# Reshaping an antibody against a DUF305 protein

The target, a DUF305 domain-containing protein from Hyphomicrobiales: MKKIIAALCISCASIGYSAAQNVNQNIVDKAQGAASAVSQTLSASSTALDKVNESMMKNMSVKMSGNADVDFIKMMLAHHKGAVDMAEVELQYGKDPEARKLAETIISAQQKEITEMQDWLKKHDSQ

The starting antibody Fv: VH: EVQLVESGGGLVQPGGSLRLSCAASGFTFGNYGMHWVRQAPGKGLEWVAYINTESGLTYYADSVKGRFTISADTSKNTAYLQMNSLRAEDTAVYYCARAKDNVHLLVMDYWGQGTLVTVSS VL: DIQMTQSPSSLSASVGDRVTITCRASQSISDYLAWYQQKPGKAPKLLIYSASTLQSGVPSRFSGSRSGTDFTLTISSLQPEDFATYYCQQHFITPATFGQGTKVEIK

Predicted starting complex, target first:
Amino acid sequence: MKKIIAALCISCASIGYSAAQNVNQNIVDKAQGAASAVSQTLSASSTALDKVNESMMKNMSVKMSGNADVDFIKMMLAHHKGAVDMAEVELQYGKDPEARKLAETIISAQQKEITEMQDWLKKHDSQ
Amino acid sequence: EVQLVESGGGLVQPGGSLRLSCAASGFTFGNYGMHWVRQAPGKGLEWVAYINTESGLTYYADSVKGRFTISADTSKNTAYLQMNSLRAEDTAVYYCARAKDNVHLLVMDYWGQGTLVTVSS
Amino acid sequence: DIQMTQSPSSLSASVGDRVTITCRASQSISDYLAWYQQKPGKAPKLLIYSASTLQSGVPSRFSGSRSGTDFTLTISSLQPEDFATYYCQQHFITPATFGQGTKVEIK
């Protein structure tokens, strides 16, 4: 923090240096405390979002068939399920009304597309 | 008709384990989240855990984190609650309940009749 | 965690009375509040969710309302089968939390 350096101790450079180090350590201690508190809150929702991301990445790792339509639908299905799962995490932890409304909209819209993609796969896998 | 039937309750000593089952019928199990809620004798309701039965995402009350595990087997239409390191304060009737839909995750529209867990020396 | 405070803890009323139960959230929960009815020895039954939406199959004498963080369950004309304990529950964020309950006794 460069603003601490502006505290006024040229003639007391060793005292000012020692005081600046003490203030810097207090700032680091407060930042570490705040980061720990934020990390605990974000750890619950961040842990859930990390699990969703890991699952989505695994499910999107489809073996390419060489058929663009099939490959697209399989990959997009995995993507949409991940998006719906992310929106669920928002509805479990999120407090912002606008973000929650977006999550509800995402669930409703993408669940329709998930159903359509699943039906498309049933028709084309049976052939 | 939607039905939820809990089983697996009983008497257990502190530090012991029990596994509860919730057998579901009358709906497509994988389309709904499932809850466990408990009620100590003569007390109110306390939420315990939730699972999204399709994705496997789970959420727990702080009082049970690290000791209880919720799971689901869609092939058996059954949710489970594995309870380890049981304590006297875990003594309750345990209900399973269905989440109403995919945007009302914490609204519980159908409940089982409960199974009693008693943790006592 | 969001604390839900119900009042009264119990009340007695006659058949035909208008009964009002209140529930206060410790912070804003928007309209994300449900009401459950529980009869002795039975599981809870969902009455209302989203503060005022009546669950299918629930009699229309039950209604819910919100003013800020204060929520009200009203039974417009108490019936003998309404003898029960009533719980509010926020369904805004995990963990879901319940009020301590209100026991309604028929005189």
């Amino acid at each position: 923090m460069k603003k601490i350096i502006a505290a006024l101790c040229i003639s007391c450079a060793s005292i000012g240096y020692s005081a600046a180090q003490n203030v810097n350590q207090n700032i680091v201690d407060k930042a570490q405390g705040a980061a720990s508190a934020v990390s605990q809150t974000l750890s619950a929702s961040s842990t859930a979002l990390d699990k969703v991301n890991e699952s989505m990445m695994k499910n999107m790792s489809v073996k390419m068939s060489g058929n663009a339509d099939v490959d697209f639908i399989k990959m997009m299905l995995a993507h949409h399920k991940g998006a719906v799962d992310m929106a669920e995490v928002e509805l479990q932890y999120g407090k912002d009304p606008e973000a929650r409304k977006l999550a509800e909209t995402i669930i409703s819209a993408q669940q329709k597309e998930i159903t359509e993609m699943q039906d498309w796969l049933k028709k084309h896998d049976s052939q | 008709e939607v039905q939820l039937v809990e089983s697996g309750g009983g008497l257990v000593q502190p530090g012991g384990s029990l596994r509860l089952s919730c057998a579901a019928s009358g709906f497509t199990f994988g389309n709904y989240g499932m809850h466990w809620v408990r009620q100590a004798p003569g007390k109110g309701l306390e939420w315990v855990a939730y699972i999204n039965t399709e994705s496997g995402l789970t959420y727990y009350a702080d009082s049970v984190k690290g000791r209880f595990t919720i799971s689901a087997d869609t092939s058996k239409n059954t949710a489970y609650l594995q309870m380890n390191s049981l304590r006297a304060e875990d003594t309750a009737v345990y209900y399973c309940a269905r989440a109403k839909d995919n945007v009302h995750l914490l609204v519980m529209d159908y409940w089982g009749q409960g199974t009693l867990v008693t943790v006592s020396s | 965690d969001i604390q839900m405070t119900q009042s009264p803890s119990s009340l007695s009323a006659s058949v035909g009375d208008r009964v009002t139960i209140t529930c206060r959230a410790s912070q804003s929960i928007s309209d994300y509040l449900a009401w459950y009815q529980q009869k002795p020895g039975k599981a809870p039954k969902l009455l209302i969710y989203s503060a005022s939406t009546l669950q299918s199959g629930v009699p229309s004498r039950f209604s819910g309302s919100r003013s800020g963080t204060d929520f009200t369950l009203t039974i417009s004309s108490l019936q003998p089968e309404d003898f029960a304990t009533y719980y509010c529950q926020q369904h805004f964020i995990t963990p879901a939390t319940f009020g301590q309950g209100t026991k309604v006794e028929i005189k």

The site was mostly helical, with acidic Asp85 and Glu88 beside Gln92 and Tyr93, then basic Lys95 and Arg100, then Glu104 and Ile107. Numbering runs sequentially along each chain. Antibody residues are marked heavy or light, and all others are the target's. Every structure and binding outcome here was computed, and none was measured.

Each variant was built on the incumbent, the best design so far, and compared with it.

## Heavy tyrosine 50 to threonine, heavy leucine 105 to glutamate, light phenylalanine 92 to arginine

These replacements made predicted binding far worse, and we kept the starting design. Heavy Tyr50 (CDR-H2) had hydrogen-bonded to Glu88, heavy Leu105 (CDR-H3) had rested on Glu88 and Gln92, and light Phe92 (CDR-L3) on Lys95 and Arg100. The variant had no reliable pose, but both new charges may have faced like charges.

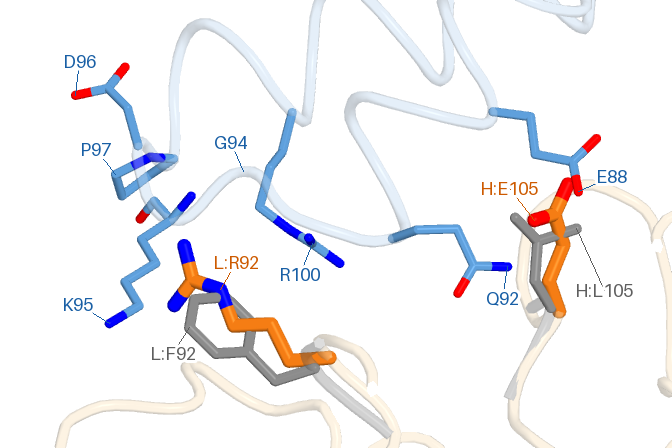
Light Phe92 to arginine and heavy Leu105 to glutamate, overlaid on the earlier pose near Glu88, Lys95 and Arg100, with old side chains gray, new ones orange and target residues blue. Here and below, any dashes link polar atoms that lie close in one sampled model; the text goes by what most predictions agree on, which may be fewer bonds.

## Heavy glutamate 54 to asparagine, threonine 58 to glutamine, asparagine 102 to lysine

Per the model, this trio probably boosted affinity, and it became the incumbent. In CDR-H2, heavy Asn54 traded a salt bridge with Lys81 for a hydrogen bond to Asp85. In CDR-H3, heavy 102 had touched Ile107, and as lysine it met Val84 and paired with Glu88. Both plausibly suited the acidic patch. Heavy 58 made no steady contact either way.

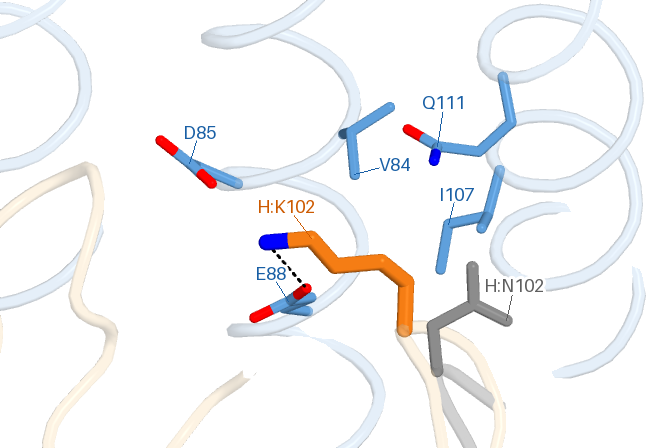
Heavy Asn102 to lysine, with Val84, Asp85 and Glu88.

## Heavy tyrosine 32 to histidine, tyrosine 59 to threonine

With these made, predicted recognition improved, and we carried both forward. Heavy 32 (CDR-H1) had no steady contact before or after. Heavy Thr59 (CDR-H2) only grazed Gln92 and Tyr93, where tyrosine had packed. Light Thr94 exchanged packing for another hydrogen bond to Gln92, but the contacts did not clearly explain the gain.

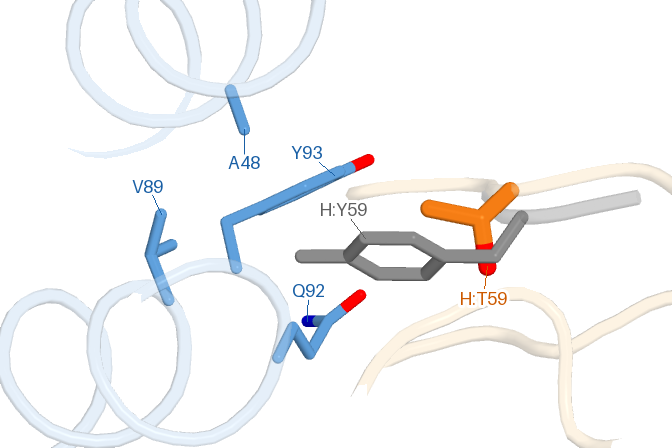
Heavy Tyr59 to threonine, with Gln92 and Tyr93.

## Light phenylalanine 92 to glutamine, threonine 94 to histidine

There was reason to expect far weaker binding from this CDR-L3 pair, so the incumbent stayed. Light Gln92 kept the backbone hydrogen bond to Arg100 but lost the ring's packing against Lys95 and Arg100. Light His94 kept its backbone bond to Gln92, swapping a second bond for packing on Gln92 and Tyr93. Losing the aromatic surface was a plausible cause.

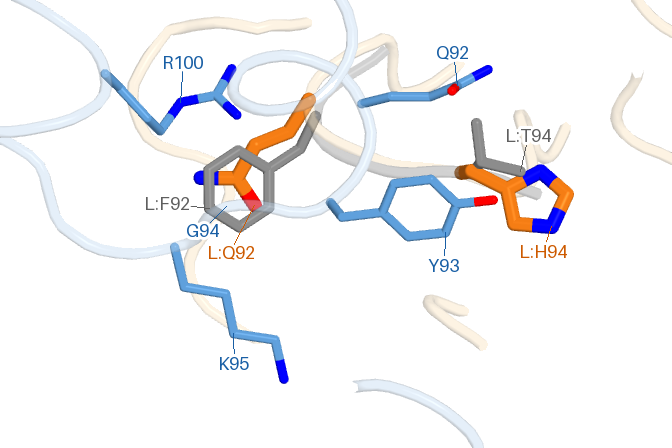
Light Phe92 to glutamine and Thr94 to histidine, with Gln92, Lys95 and Arg100.

## Heavy serine 55 to asparagine, light isoleucine 93 to glycine

This change seemed to hurt predicted binding and was dropped. Heavy 55 (CDR-H2) went from touching Asp85 to hydrogen-bonding with it. Light Gly93, however, gave up isoleucine's packing against Gln92, Tyr93 and Lys95, which may have outweighed the new bond.

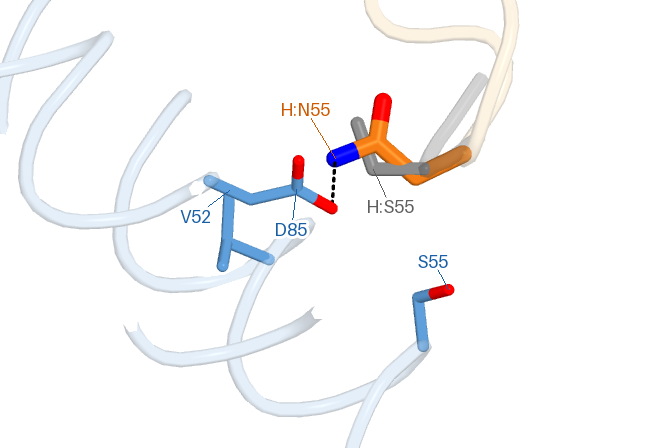
Heavy Ser55 to asparagine, with Val52 and Asp85.

## Heavy valine 103 to phenylalanine, leucine 105 to proline

This CDR-H3 pair was expected to strengthen the complex, and it became the incumbent. Heavy Phe103 kept valine's contacts with Glu104 and Ile107 and reached Ser108. Heavy Pro105 preserved leucine's packing on Glu88, Leu91 and Gln92, while heavy Lys102 gained a salt bridge to Asp85. Broader coverage or a stiffer loop could have been responsible.

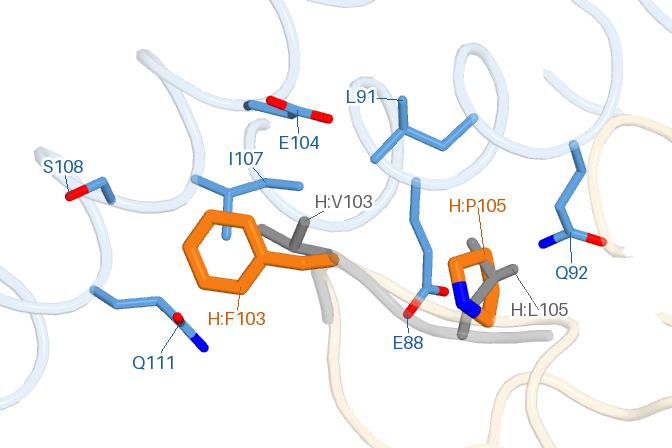
Heavy Val103 to phenylalanine and Leu105 to proline, with Leu91, Ile107 and Ser108.

## Heavy lysine 102 to arginine, light phenylalanine 92 to tyrosine

These replacements left predicted binding about the same, and the incumbent stood. Heavy Arg102 still lay against Val84, Ile107 and Gln111, but lacked lysine's salt bridges. Light Tyr92 retained the ring's contacts and added a hydrogen bond to the Lys95 backbone. Gains and losses may have cancelled.

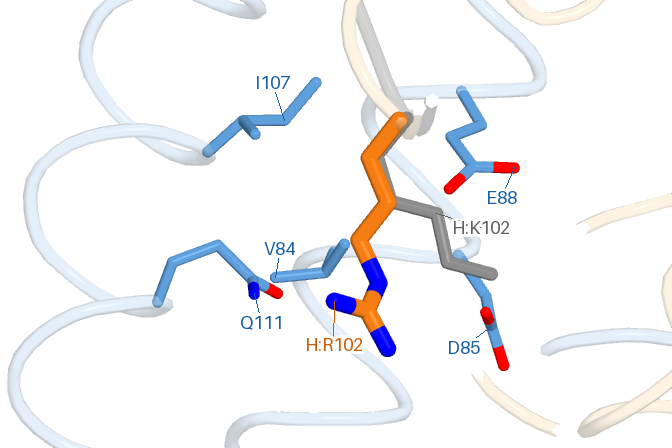
Heavy Lys102 to arginine, with Asp85, Glu88 and Gln111.

## Heavy lysine 102 to asparagine, light phenylalanine 92 to tyrosine

Per the model, this pair probably changed affinity little, and it was not retained. Light Tyr92 behaved as before, and heavy Asn102 replaced the salt bridges with hydrogen bonds to Glu88 and Gln111. A positive charge there thus appeared dispensable, at least alongside that tyrosine.

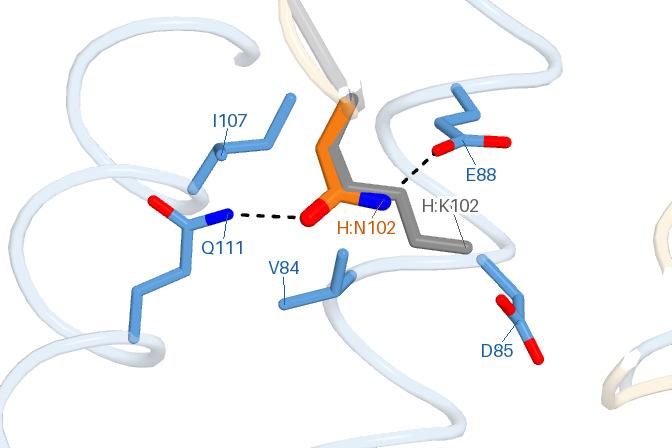
Heavy Lys102 to asparagine, with Glu88 and Gln111.

## Heavy asparagine 52 to leucine, serine 55 to glycine

With these CDR-H2 replacements, predicted recognition deteriorated, so we kept neither. Heavy Leu52 touched Asp85 but could not reproduce asparagine's hydrogen bonds to Asp85 and Glu88. Heavy Gly55 lost serine's contact with Val52, and heavy Asn54 released Asp85. Leaving the acids short of partners may have been costly.

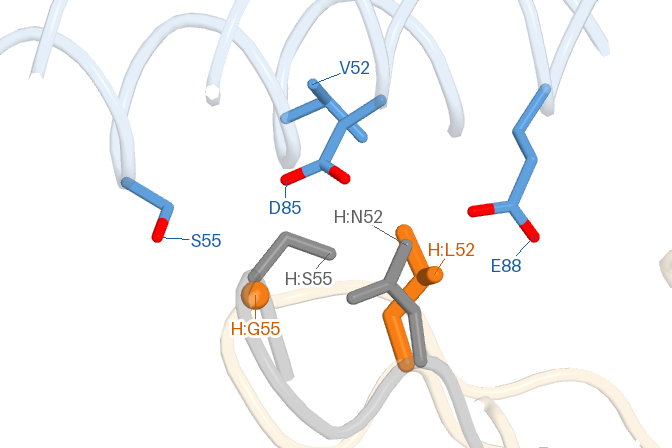
Heavy Asn52 to leucine and Ser55 to glycine, with Val52, Asp85 and Glu88.

## Heavy asparagine 54 to glutamine, leucine 57 to phenylalanine

There was reason to expect similar binding here, and the incumbent remained. Heavy Gln54 kept the Asp85 bond and added one to the Lys81 backbone. Heavy Phe57 (CDR-H2) extended leucine's contacts with Ala48 and Lys51 to Val52, Glu88, Val89 and Gln92. More contact did not bring a predicted gain.

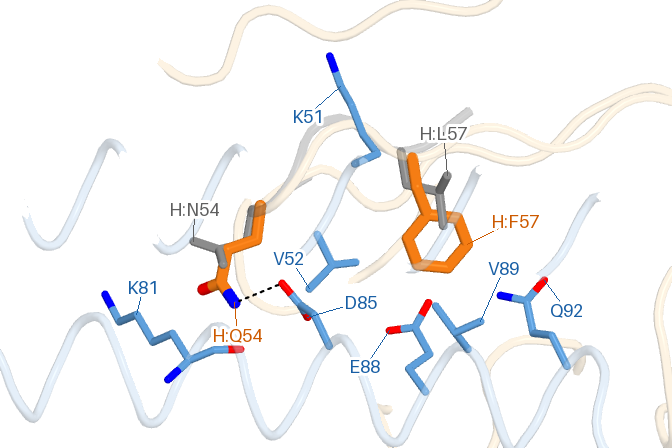
Heavy Asn54 to glutamine and Leu57 to phenylalanine, with Val52, Lys81 and Asp85.

## Heavy asparagine 54 to aspartate, threonine 59 to asparagine

This change seemed to do little to predicted binding and was set aside. Heavy Asp54 replaced the hydrogen bond to Asp85 with a nearby like charge. Heavy Asn59 bonded to Tyr93, which threonine had only brushed, perhaps offsetting the repulsion.

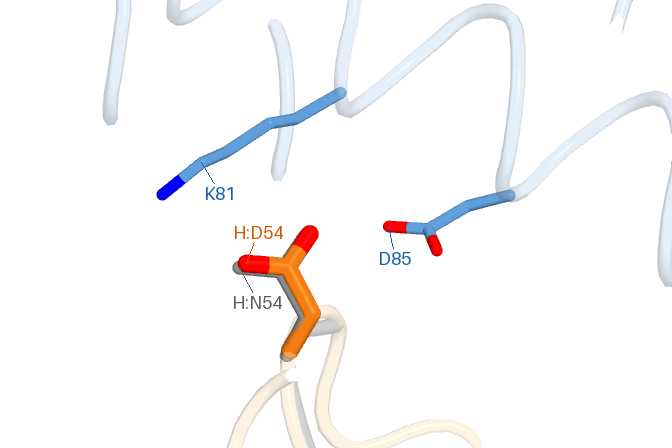
Heavy Asn54 to aspartate, with Lys81 and Asp85.

## Heavy tyrosine 50 to arginine, asparagine 52 to serine

This pair was expected to leave the complex about as stable, so the incumbent held. Heavy Arg50 turned tyrosine's hydrogen bond with Glu88 into a salt bridge, possibly compensating for the shorter heavy Ser52, which lost the bonds to both acids.

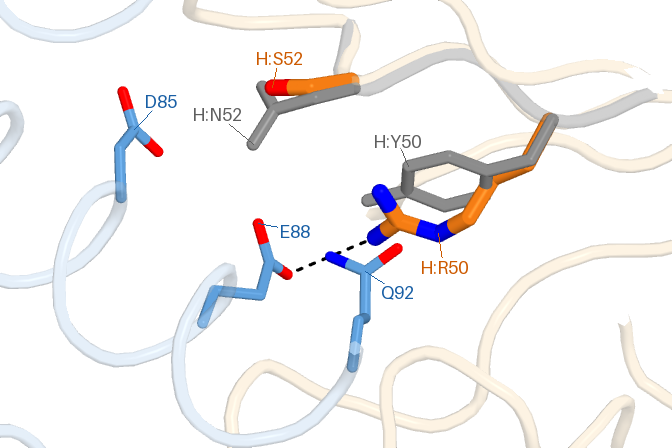
Heavy Tyr50 to arginine and Asn52 to serine, with Asp85 and Glu88.

## Heavy serine 55 to leucine, leucine 57 to isoleucine

These replacements made predicted binding worse and were discarded. Heavy Leu55 touched Asp85 as well as Val52, and heavy Ile57 stayed on Ala48 and Lys51. But heavy Tyr50 lost its bond to Glu88, and heavy Asn52 its bond to Asp85, suggesting a disturbed polar network.

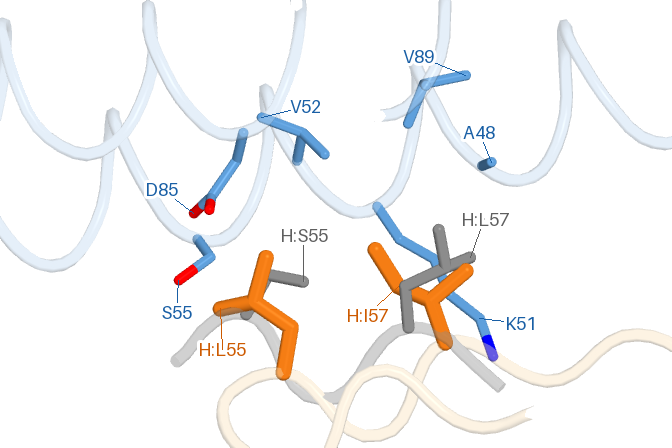
Heavy Ser55 to leucine and Leu57 to isoleucine, with Ala48, Val52 and Asp85.

## Heavy asparagine 31 to tyrosine, heavy lysine 102 to arginine, light isoleucine 93 to phenylalanine

Per the model, this trio probably lowered affinity, and the incumbent stayed. Heavy 31 (CDR-H1), previously without steady contact, bonded to Gln118, and heavy Arg102 kept both salt bridges this time. Light Phe93 held Tyr93 and Lys95 but lost Gln92, so the ring may have fitted less well than isoleucine.

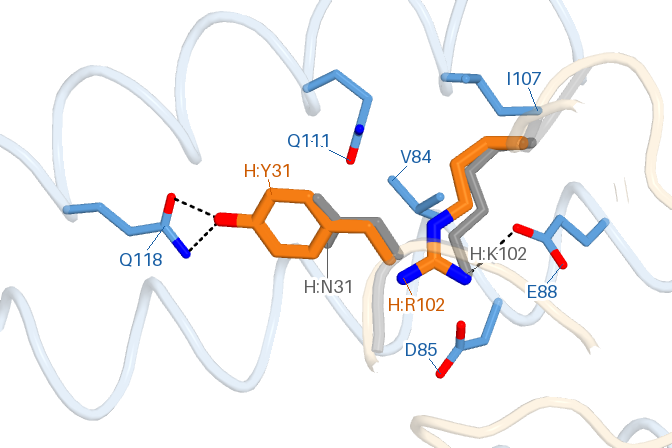
Heavy Asn31 to tyrosine and Lys102 to arginine, with Asp85, Glu88 and Gln118.

## Heavy leucine 57 to isoleucine, heavy phenylalanine 103 to asparagine, light threonine 94 to valine

With these made, predicted recognition deteriorated, and none was kept. Heavy Ile57 added contact with Val52, and light Val94 preserved threonine's contacts. Heavy Asn103 touched only Ile107, surrendering Glu104 and Ser108. That shrinkage was a likely cause, although heavy Ile57 had appeared in another weaker variant.

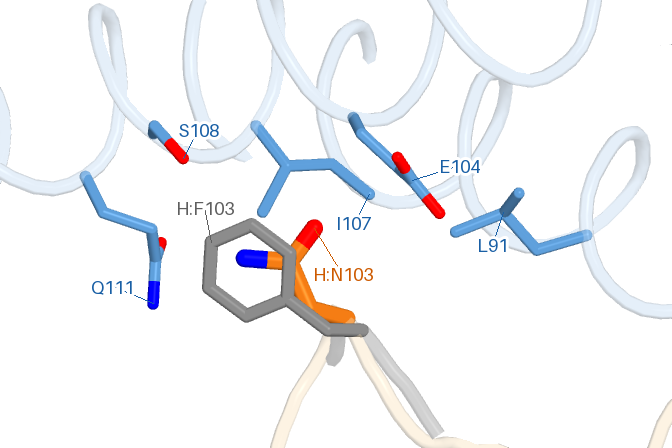
Heavy Phe103 to asparagine, with Glu104, Ile107 and Ser108.

## The resulting design

The best design overall: VH: EVQLVESGGGLVQPGGSLRLSCAASGFTFGNHGMHWVRQAPGKGLEWVAYINTNSGLQTYADSVKGRFTISADTSKNTAYLQMNSLRAEDTAVYYCARAKDKFHPLVMDYWGQGTLVTVSS VL: DIQMTQSPSSLSASVGDRVTITCRASQSISDYLAWYQQKPGKAPKLLIYSASTLQSGVPSRFSGSRSGTDFTLTISSLQPEDFATYYCQQHFITPATFGQGTKVEIK

It carried heavy His32, Asn54, Gln58, Thr59, Lys102, Phe103 and Pro105, with the light chain unchanged. Its modelled interface was confident, and its predicted binding was far better than at the start.

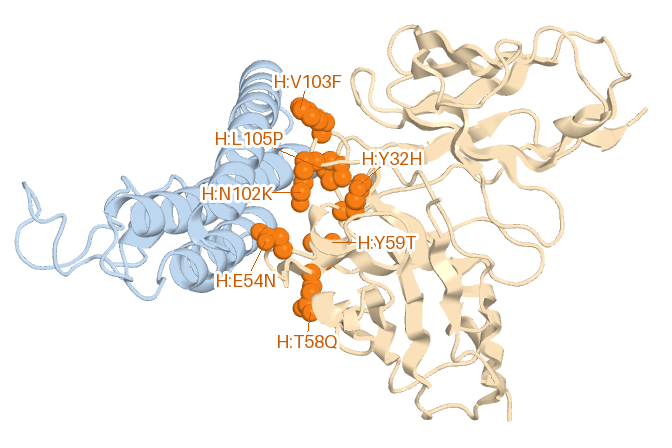
The final complex, with the target pale blue, the antibody pale orange and replaced side chains as orange spheres.

## What the target wanted

Because replacements came in groups, these preferences remained inferences. The predictions favored hydrogen-bond donors or positive charges around Asp85 and Glu88, supplied by heavy Tyr50, Asn52, Asn54 and Lys102, with some room for exchange. They favored heavy Phe103 over Ile107 and heavy Pro105 against Leu91 and Gln92. On the light chain, they favored an aromatic ring at 92 against Lys95 and Arg100, isoleucine at 93, and the backbone bond from 94 to Gln92.

They disfavored variants that stripped packing from light 92, light 93 or heavy 103, or put leucine at heavy 52 or 55 beside Asp85. Extra contacts alone were no guarantee of better predicted binding.